The target was an OmpA family protein from Cupriavidus, possibly a single domain of it. Its site consisted of several strands, the face of a helix and the adjoining loops.

Target sequence: MACKPGEQFNARFSTEADQLAGAEAGRLGAWVAELQRSYPKRDLFILVSYVKERGASEAIAERRADWIKDFLVSMGEEPKTIVYGGATVRLNPTGRDYSGATDSSVAIEFGPGCPNRCCGALRE

The starting binder was a nanobody of 116 residues: QLQLVESGGGLVQAGGSMRLSCAASGSISNYVMGWHRQAPGKQRELVAAIIGDYTDYDDSVKGRFTISRDNTKNTVYLQMNSLKVEDTAVYYCARLNIVRRGPEYWGQGTQVTVSS

Predicted complex (target, then binder):
Amino acid sequence: MACKPGEQFNARFSTEADQLAGAEAGRLGAWVAELQRSYPKRDLFILVSYVKERGASEAIAERRADWIKDFLVSMGEEPKTIVYGGATVRLNPTGRDYSGATDSSVAIEFGPGCPNRCCGALRE
Amino acid sequence: QLQLVESGGGLVQAGGSMRLSCAASGSISNYVMGWHRQAPGKQRELVAAIIGDYTDYDDSVKGRFTISRDNTKNTVYLQMNSLKVEDTAVYYCARLNIVRRGPEYWGQGTQVTVSS
Repeated sequence: MACKPGEQFNARFSTEADQLAGAEAGRLGAWVAELQRSYPKRDLFILVSYVKERGASEAIAERRADWIKDFLVSMGEEPKTIVYGGATVRLNPTGRDYSGATDSSVAIEFGPGCPNRCCGALRE
Repeated sequence: QLQLVESGGGLVQAGGSMRLSCAASGSISNYVMGWHRQAPGKQRELVAAIIGDYTDYDDSVKGRFTISRDNTKNTVYLQMNSLKVEDTAVYYCARLNIVRRGPEYWGQGTQVTVSS
């Protein structure tokens, strides 16, 4: 069985917010619904928070990831498939990295099934 | 603050088996967990990781070591079979940050000594 590339979504929070604004939550909901239509088995969501340096950045990073986890669960995803991968500081020059991540975002990495190579993120 | 406490280490003869345990002070079910080891004079190296239901192993231990966890007990295990003298090290349980490729939290470690 060939390992398929994962899919990624970047959820953008307002500065200092630990909940998504309605429009961004709607965009996430549409993405999750499309995954649910496209992938009957959804084994893994890895959440990575991007924060600006200073202050309580680590605490808000985890609260943002928790909000995303709760949102995914509310849409029917199993809690055990949702894994927090940690937080990091996103420094410019990332402006040329068109990943869509910002200094106040949570990246959601989706894996449809997780054979050996697709689940080797720690090795890569 | 998460606390991780390793246990189960000790002295074992080559070819033997040993099971390490790592008790966490809080839930581990939604986090990436792993075991590292540090042999004398060497750098700490990742031995095994568990991500959701998926596991990953260093080539030197593949087929001999098994990482597992019991989320209801907030405990991570490392079953080590067919032990070799070169497996002698201090073993550390860790919660991993996959972006920084390293531990966010790790315990005090437990010594494993494999004698010939």

All structures and binding effects described here were computed, and none was measured. Residues are numbered sequentially along each chain, without an antibody numbering scheme. Every substitution was made in the binder, and each mutant was built from and compared with the best design so far.

The first mutant changed Ile51 to Pro in CDR2, where the isoleucine lay against target Leu44. Predicted affinity was far lower than for the starting design, and no reliable bound arrangement emerged. Proline may have both removed a hydrophobic contact and distorted the local backbone.

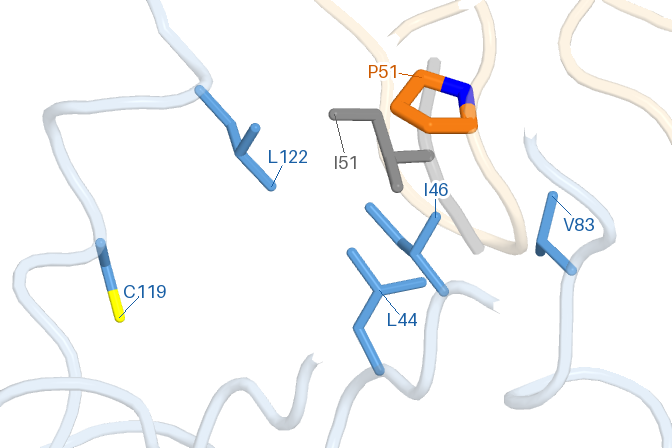
Ile51 to Pro near target Leu44, Ile46 and Val83, with the old side chain in gray, the new one in orange and target residues in blue. Each close-up shows one of several predicted models, with close polar atoms joined by dashes; a bond that most other predictions lack is treated as absent in the text.

In CDR3, Val99 to Pro replaced a residue that touched target Val48 and Thr88. This mutant scored above the starting design and was carried forward. Proline kept both contacts, while binder Asp58 gained a salt bridge to target Arg123 and binder Arg100 came against target Arg54. The ring may have held the loop in a shape suited to the site.

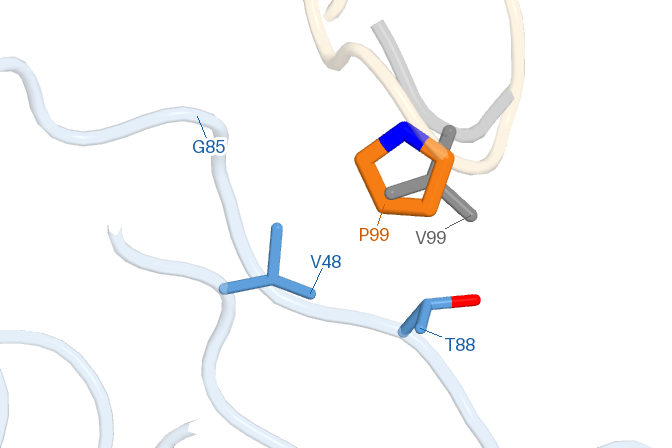
Val99 to Pro, with target Val48, Gly85 and Thr88.

Asn97 to Ser shortened a CDR3 side chain that hydrogen-bonded to the backbone of target Ala87. The mutant was expected to be a far weaker binder, so asparagine stayed. The complex could not be modelled with confidence, perhaps because serine was too short to make that bond.

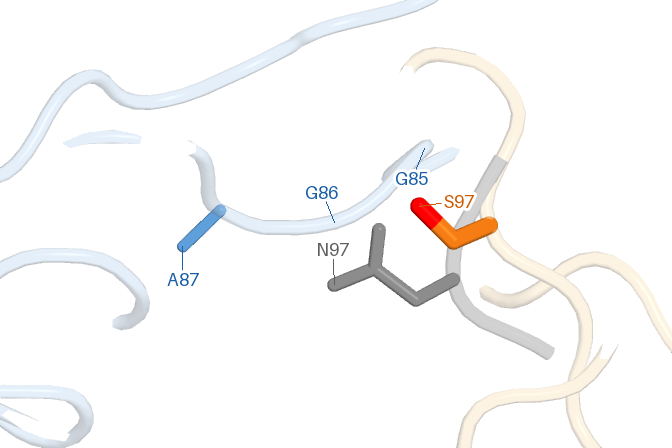
Asn97 to Ser beside target Gly85, Gly86 and Ala87.

Arg101 to Lys altered a CDR3 residue resting against target Glu124. Predicted affinity was about the same, and arginine was retained. Lysine formed a salt bridge with that glutamate, while binder Ile51 lost contact with target Leu44. Either positive side chain seemed acceptable here.

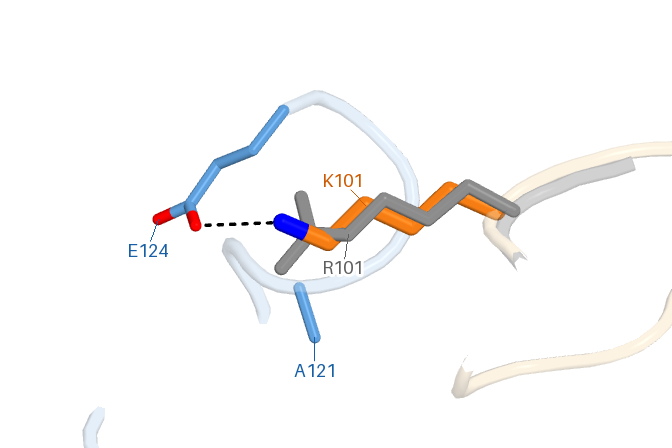
Arg101 to Lys, with target Ala121 and Glu124.

The next mutant combined Asp56 to Ser in CDR2 with Ile98 to Met in CDR3. Asp56 had a salt bridge to target Arg123. Ile98 touched target Ile46, Gly85 and Leu122, and shared a backbone hydrogen bond with that glycine. The pair scored far below the best design so far and was dropped, with no dependable placement on the target. Lost charge pairing, a poorer fit of the longer methionine, or both could have been responsible.

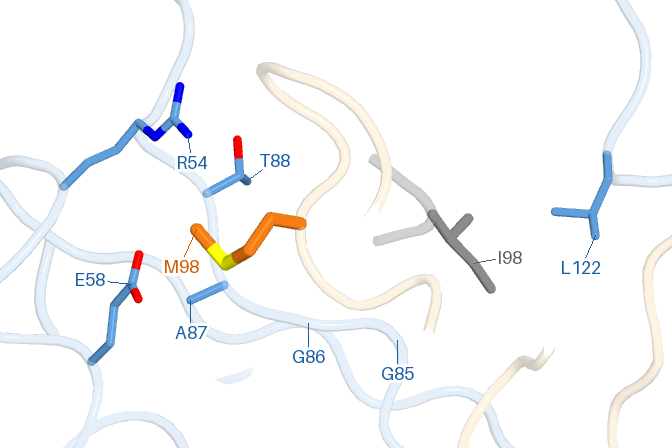
Ile98 to Met, laid onto the earlier design's pose, near target Gly85, Ala87 and Leu122.

Pro99 to Ile put a branched side chain where proline met target Val48 and Thr88. Predicted affinity was lower, and proline stayed. Isoleucine touched the same two residues, but binder Ile51 parted from target Leu44 and binder Asp58 from target Arg123. This suggested that proline mattered through loop shape, with effects across the interface.

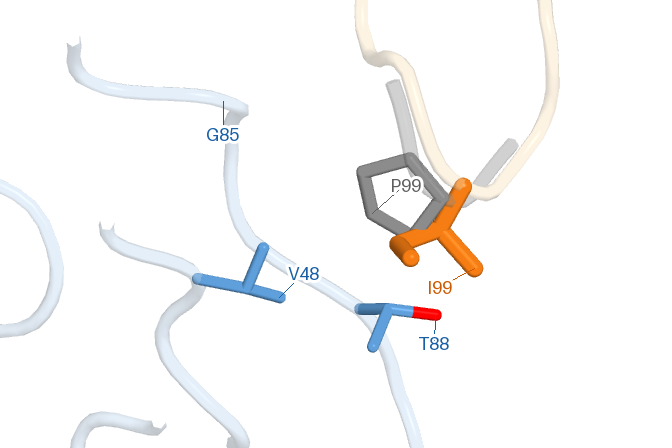
Pro99 to Ile beside target Val48, Gly85 and Thr88.

Asp56 to Asn and Arg101 to Gly together changed the residues that met target Arg123, through a salt bridge, and target Glu124, respectively. The mutant was expected to be a weaker binder and was set aside. Neither new residue held a steady contact, and binder Asp58 also lost its bridge to target Arg123. Weaker charge pairing was a plausible cause, though the two effects could not be separated.

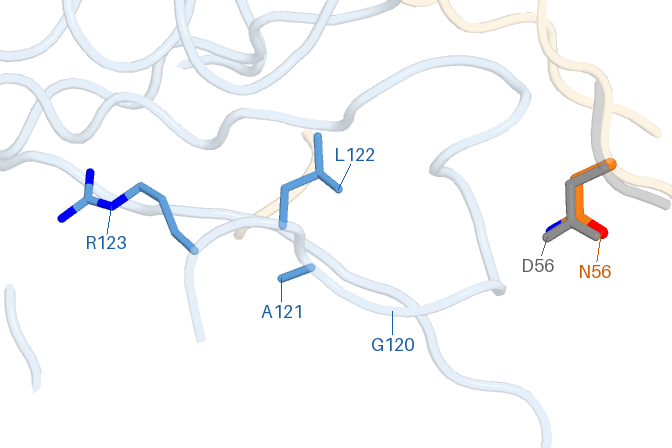
Asp56 to Asn, with target Ala121, Leu122 and Arg123.

Pro99 to Tyr introduced an aromatic ring at the position touching target Val48 and Thr88. It scored below the best design so far and was not kept. Tyrosine preserved both contacts and added a hydrogen bond to target Glu109, but the bridge from binder Asp58 to target Arg123 disappeared. The extra bond apparently did not compensate for losing proline's backbone constraint.

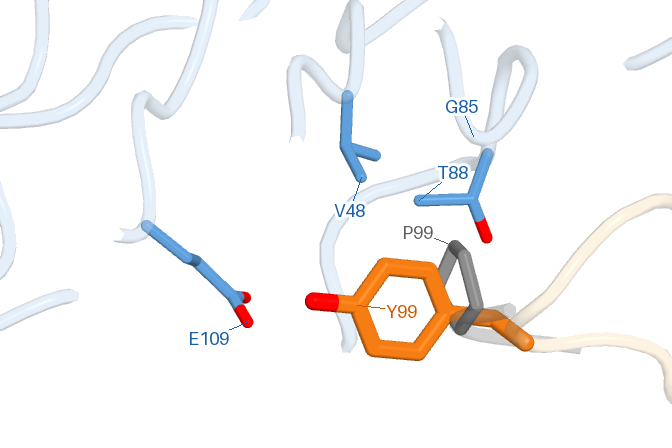
Pro99 to Tyr near target Val48, Thr88 and Glu109.

In CDR1 came Asn30 to Tyr. The asparagine touched target Lys69, hydrogen-bonded to the backbone of target Pro79 and Ile82, and paired backbone to backbone with target Tyr84. Predicted affinity was higher, and Tyr30 joined Pro99 in the best design so far. Tyrosine kept the backbone pairing and lay against target Lys69, Ile82, Val83 and Tyr84, with hydrogen bonds to target Asp66 and the backbone of Ala65. A large ring with a polar tip probably suited this junction of helix and strand. Binder Ile51 also gained contact with target Val83, and binder Asp56 with target Leu122.

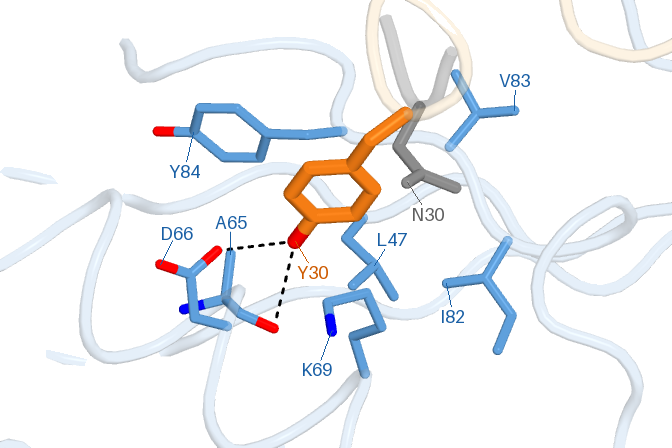
Asn30 to Tyr among target Ala65, Asp66, Lys69, Ile82 and Tyr84.

Asp56 to Asn was then made alone, with the aspartate now resting on target Leu122. The mutant scored far below the best design so far, so aspartate remained. The binder shifted on the target, and asparagine only grazed target Arg123. Since the two side chains are similar in size, the negative charge may have helped orient the binder.

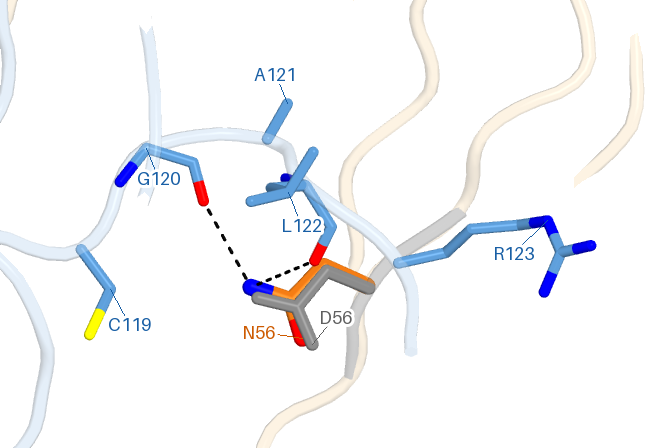
Asp56 to Asn, with the old binder laid onto the new pose, near target Leu122 and Arg123.

Tyr30 to Phe was paired with Arg95 to Tyr in CDR3. Tyr30 hydrogen-bonded to target Ala65 and Asp66, and Arg95 formed a salt bridge with target Glu62. Predicted affinity was far lower, and neither substitution was kept. No trustworthy complex was obtained. Both changes removed groups that bonded to the target's helix, so either could have caused the loss.

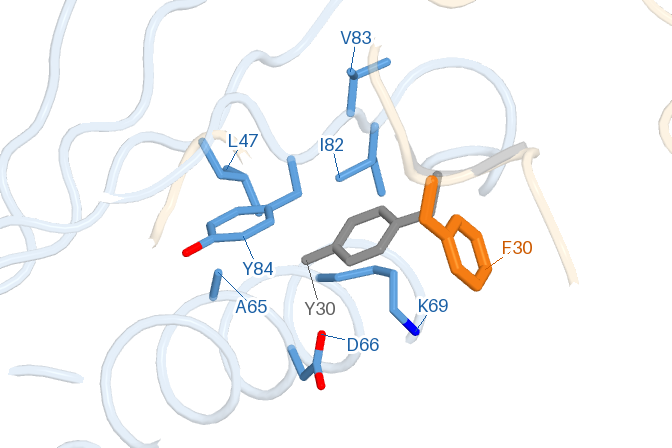
Tyr30 to Phe, laid onto the earlier design's pose, among target Ala65, Asp66, Lys69 and Tyr84.

Ile51 to Asp came with Arg95 to Gly. Ile51 touched target Leu44, Val83 and Leu122, while Arg95 paired with target Glu62. Expected to be a far weaker binder, this mutant was discarded, and its position on the target was uncertain. Placing a charge against a hydrophobic patch and deleting a salt bridge were both likely costs.

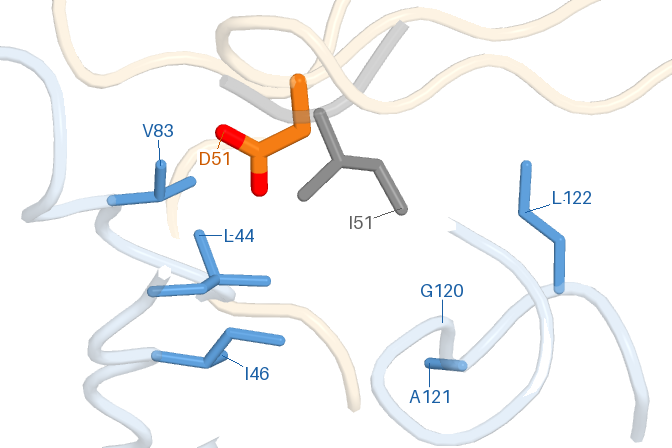
Ile51 to Asp, laid onto the earlier design's pose, near target Leu44, Val83 and Leu122.

Pro99 to Tyr was repeated with Tyr30 present, the proline still touching target Val48 and Thr88. Predicted affinity was again lower, and proline stayed. This time tyrosine met target Thr88 and Arg123, and binder Ile98 gained a backbone hydrogen bond to that arginine. However, binder Arg100 lost its salt bridge to target Glu58, and binder Tyr31 and Tyr54 lost packing against target Glu62 and Asp43, respectively. Replacing proline again seemed to disturb distant contacts.

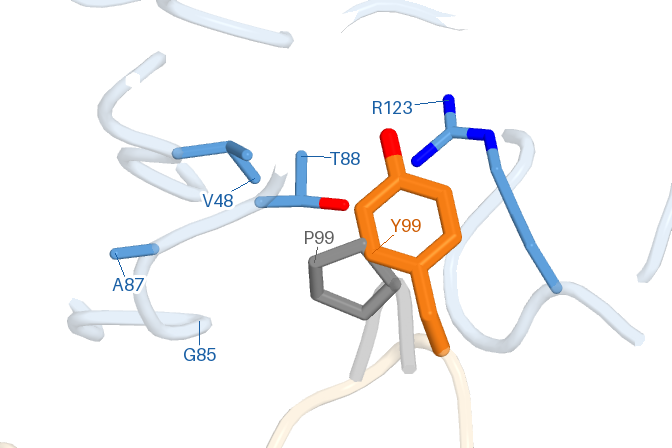
Pro99 to Tyr, with target Val48, Thr88 and Arg123.

Another mutant joined Val32 to Ala in CDR1 with Tyr54 to Arg in CDR2. Val32 only brushed target Val83 and Tyr84, whereas Tyr54 hydrogen-bonded to target Asp43 and lay against it and target Pro115. The mutant scored above the best design so far, and both substitutions were carried forward. Ala32 remained a marginal contact. Binder Arg54 lay along target Leu44 and hydrogen-bonded to the backbone of target Gly111 and Pro112. Binder Ile51 gained target Ile46, while it and Asp56 left target Leu122. Arginine's reach toward backbone carbonyls may have helped, but so may the smaller alanine, since neither was tried alone.

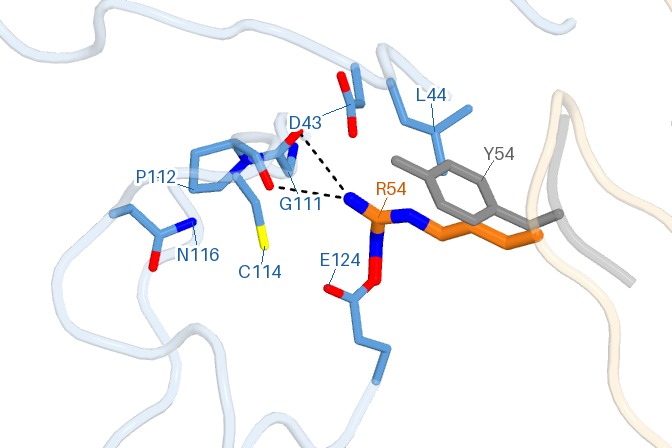
Tyr54 to Arg near target Asp43, Leu44, Gly111 and Pro112.

Gly52 to Ala added a methyl group at a CDR2 position in faint contact with target Leu44 and Val83. Predicted affinity was essentially unchanged, and glycine stayed. Alanine skimmed the same residues and target Lys80. Binder Ile51 lost target Leu44 and Ile46, and binder Arg54 lost its bond to target Gly111, so the contacts did not explain the even result.

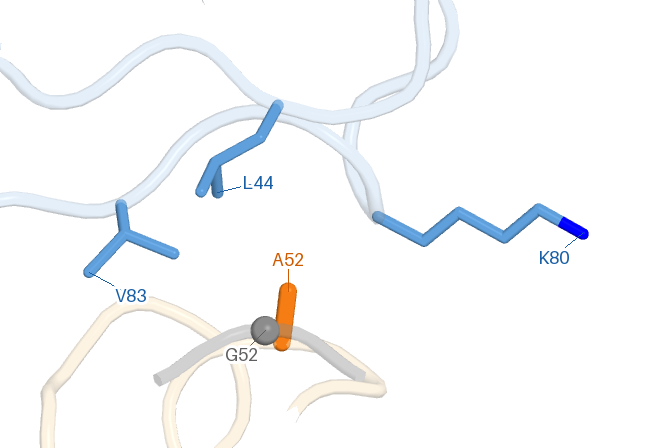
Gly52 to Ala beside target Leu44, Lys80 and Val83.

Ile51 to Leu and Pro99 to Ser were made together. The isoleucine touched target Leu44, Ile46 and Val83, and the proline target Val48 and Thr88. The mutant scored far below the best design so far and was dropped, lacking a convincing bound structure. Serine may have loosened CDR3, and leucine's different branching may have fitted poorly.

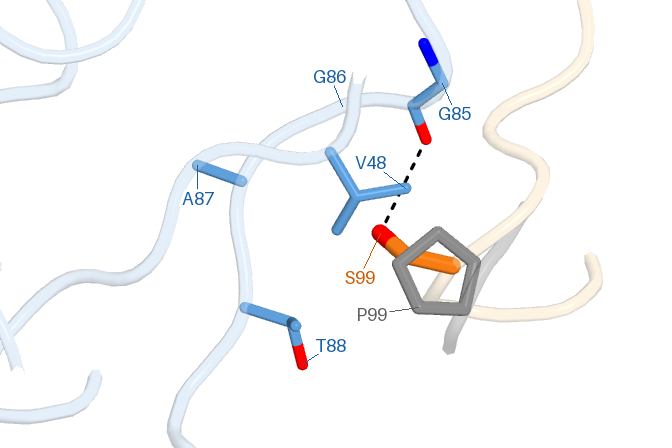
Pro99 to Ser, with target Val48, Gly85 and Thr88.

Tyr30 to Ser removed the ring that spanned the target's helix, at Ala65, Asp66 and Lys69, and its strand from Ile82 to Tyr84. The mutant was expected to be a weaker binder, so tyrosine stayed. Serine kept the backbone bond to target Tyr84 and hydrogen-bonded to target Lys69, but the ring's packing vanished and binder Ile51 lost target Ile46. A hydroxyl without the ring's bulk and reach appeared insufficient.

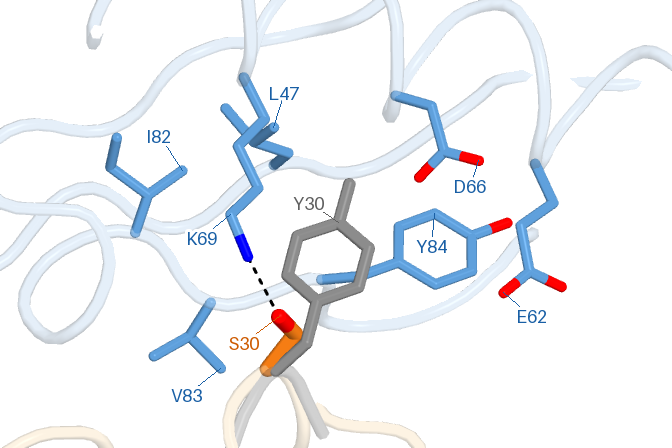
Tyr30 to Ser among target Asp66, Lys69, Ile82 and Tyr84.

Arg54 to Gly deleted the binder side chain that touched target Leu44 and bonded to the backbone of target Gly111 and Pro112. Predicted affinity was far lower, and arginine was retained. No clear binding mode remained, which suggested that a substantial side chain here anchored CDR2, although glycine's flexibility could also have hurt.

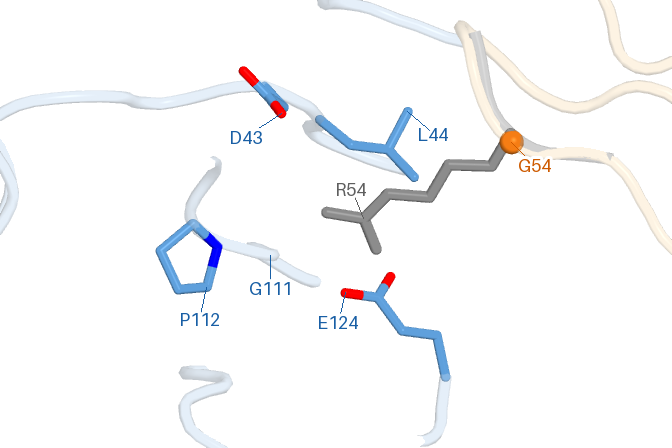
Arg54 to Gly, laid onto the earlier design's pose, near target Leu44, Gly111 and Pro112.

The best design overall carried Asn30 to Tyr, Val32 to Ala, Tyr54 to Arg and Val99 to Pro. Its predicted affinity was far higher than that of the starting design, and its interface was modelled with confidence.

Final sequence: QLQLVESGGGLVQAGGSMRLSCAASGSISYYAMGWHRQAPGKQRELVAAIIGDRTDYDDSVKGRFTISRDNTKNTVYLQMNSLKVEDTAVYYCARLNIPRRGPEYWGQGTQVTVSS

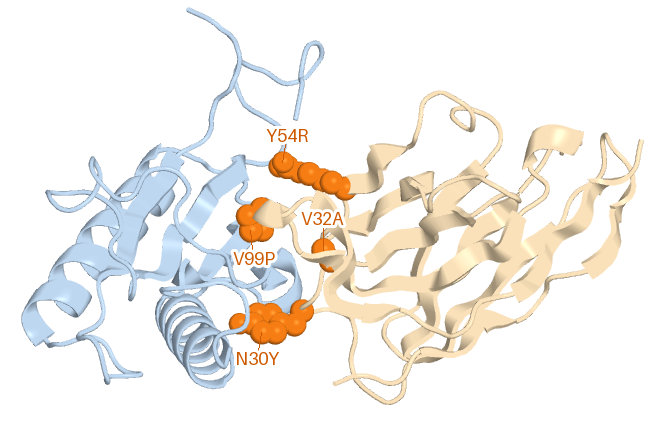
The whole final complex, with the target pale blue, the binder pale orange and side chains that differ from the start as orange spheres.

The predictions favored a binder whose backbone paired with target Tyr84 and Gly85, through positions 30 and 98, with well-fitted side chains around that pairing. Position 30 did best with tyrosine, which packed between helix and strand while hydrogen-bonding to the helix. Binder Ile51 and Ile98 together covered the hydrophobic patch of target Leu44, Ile46 and Val83. Position 99 favored rigid proline over valine, isoleucine or tyrosine, and position 54, alongside Ala32, favored the long hydrogen-bond donor arginine. Polar support came from binder Tyr31 and Arg95 at target Glu62, binder Asn97 and Arg100 at the backbone of target Ala87, and Arg100 again at target Glu58.

The predictions disfavored proline at binder position 51, small side chains at 30, 54 or 97, and neutralizing Asp56. Other changes at 51, 95 and 98 fared poorly only as parts of pairs, so the case against each was less certain. An added hydrogen bond was no guarantee of higher predicted affinity when contacts elsewhere were lost.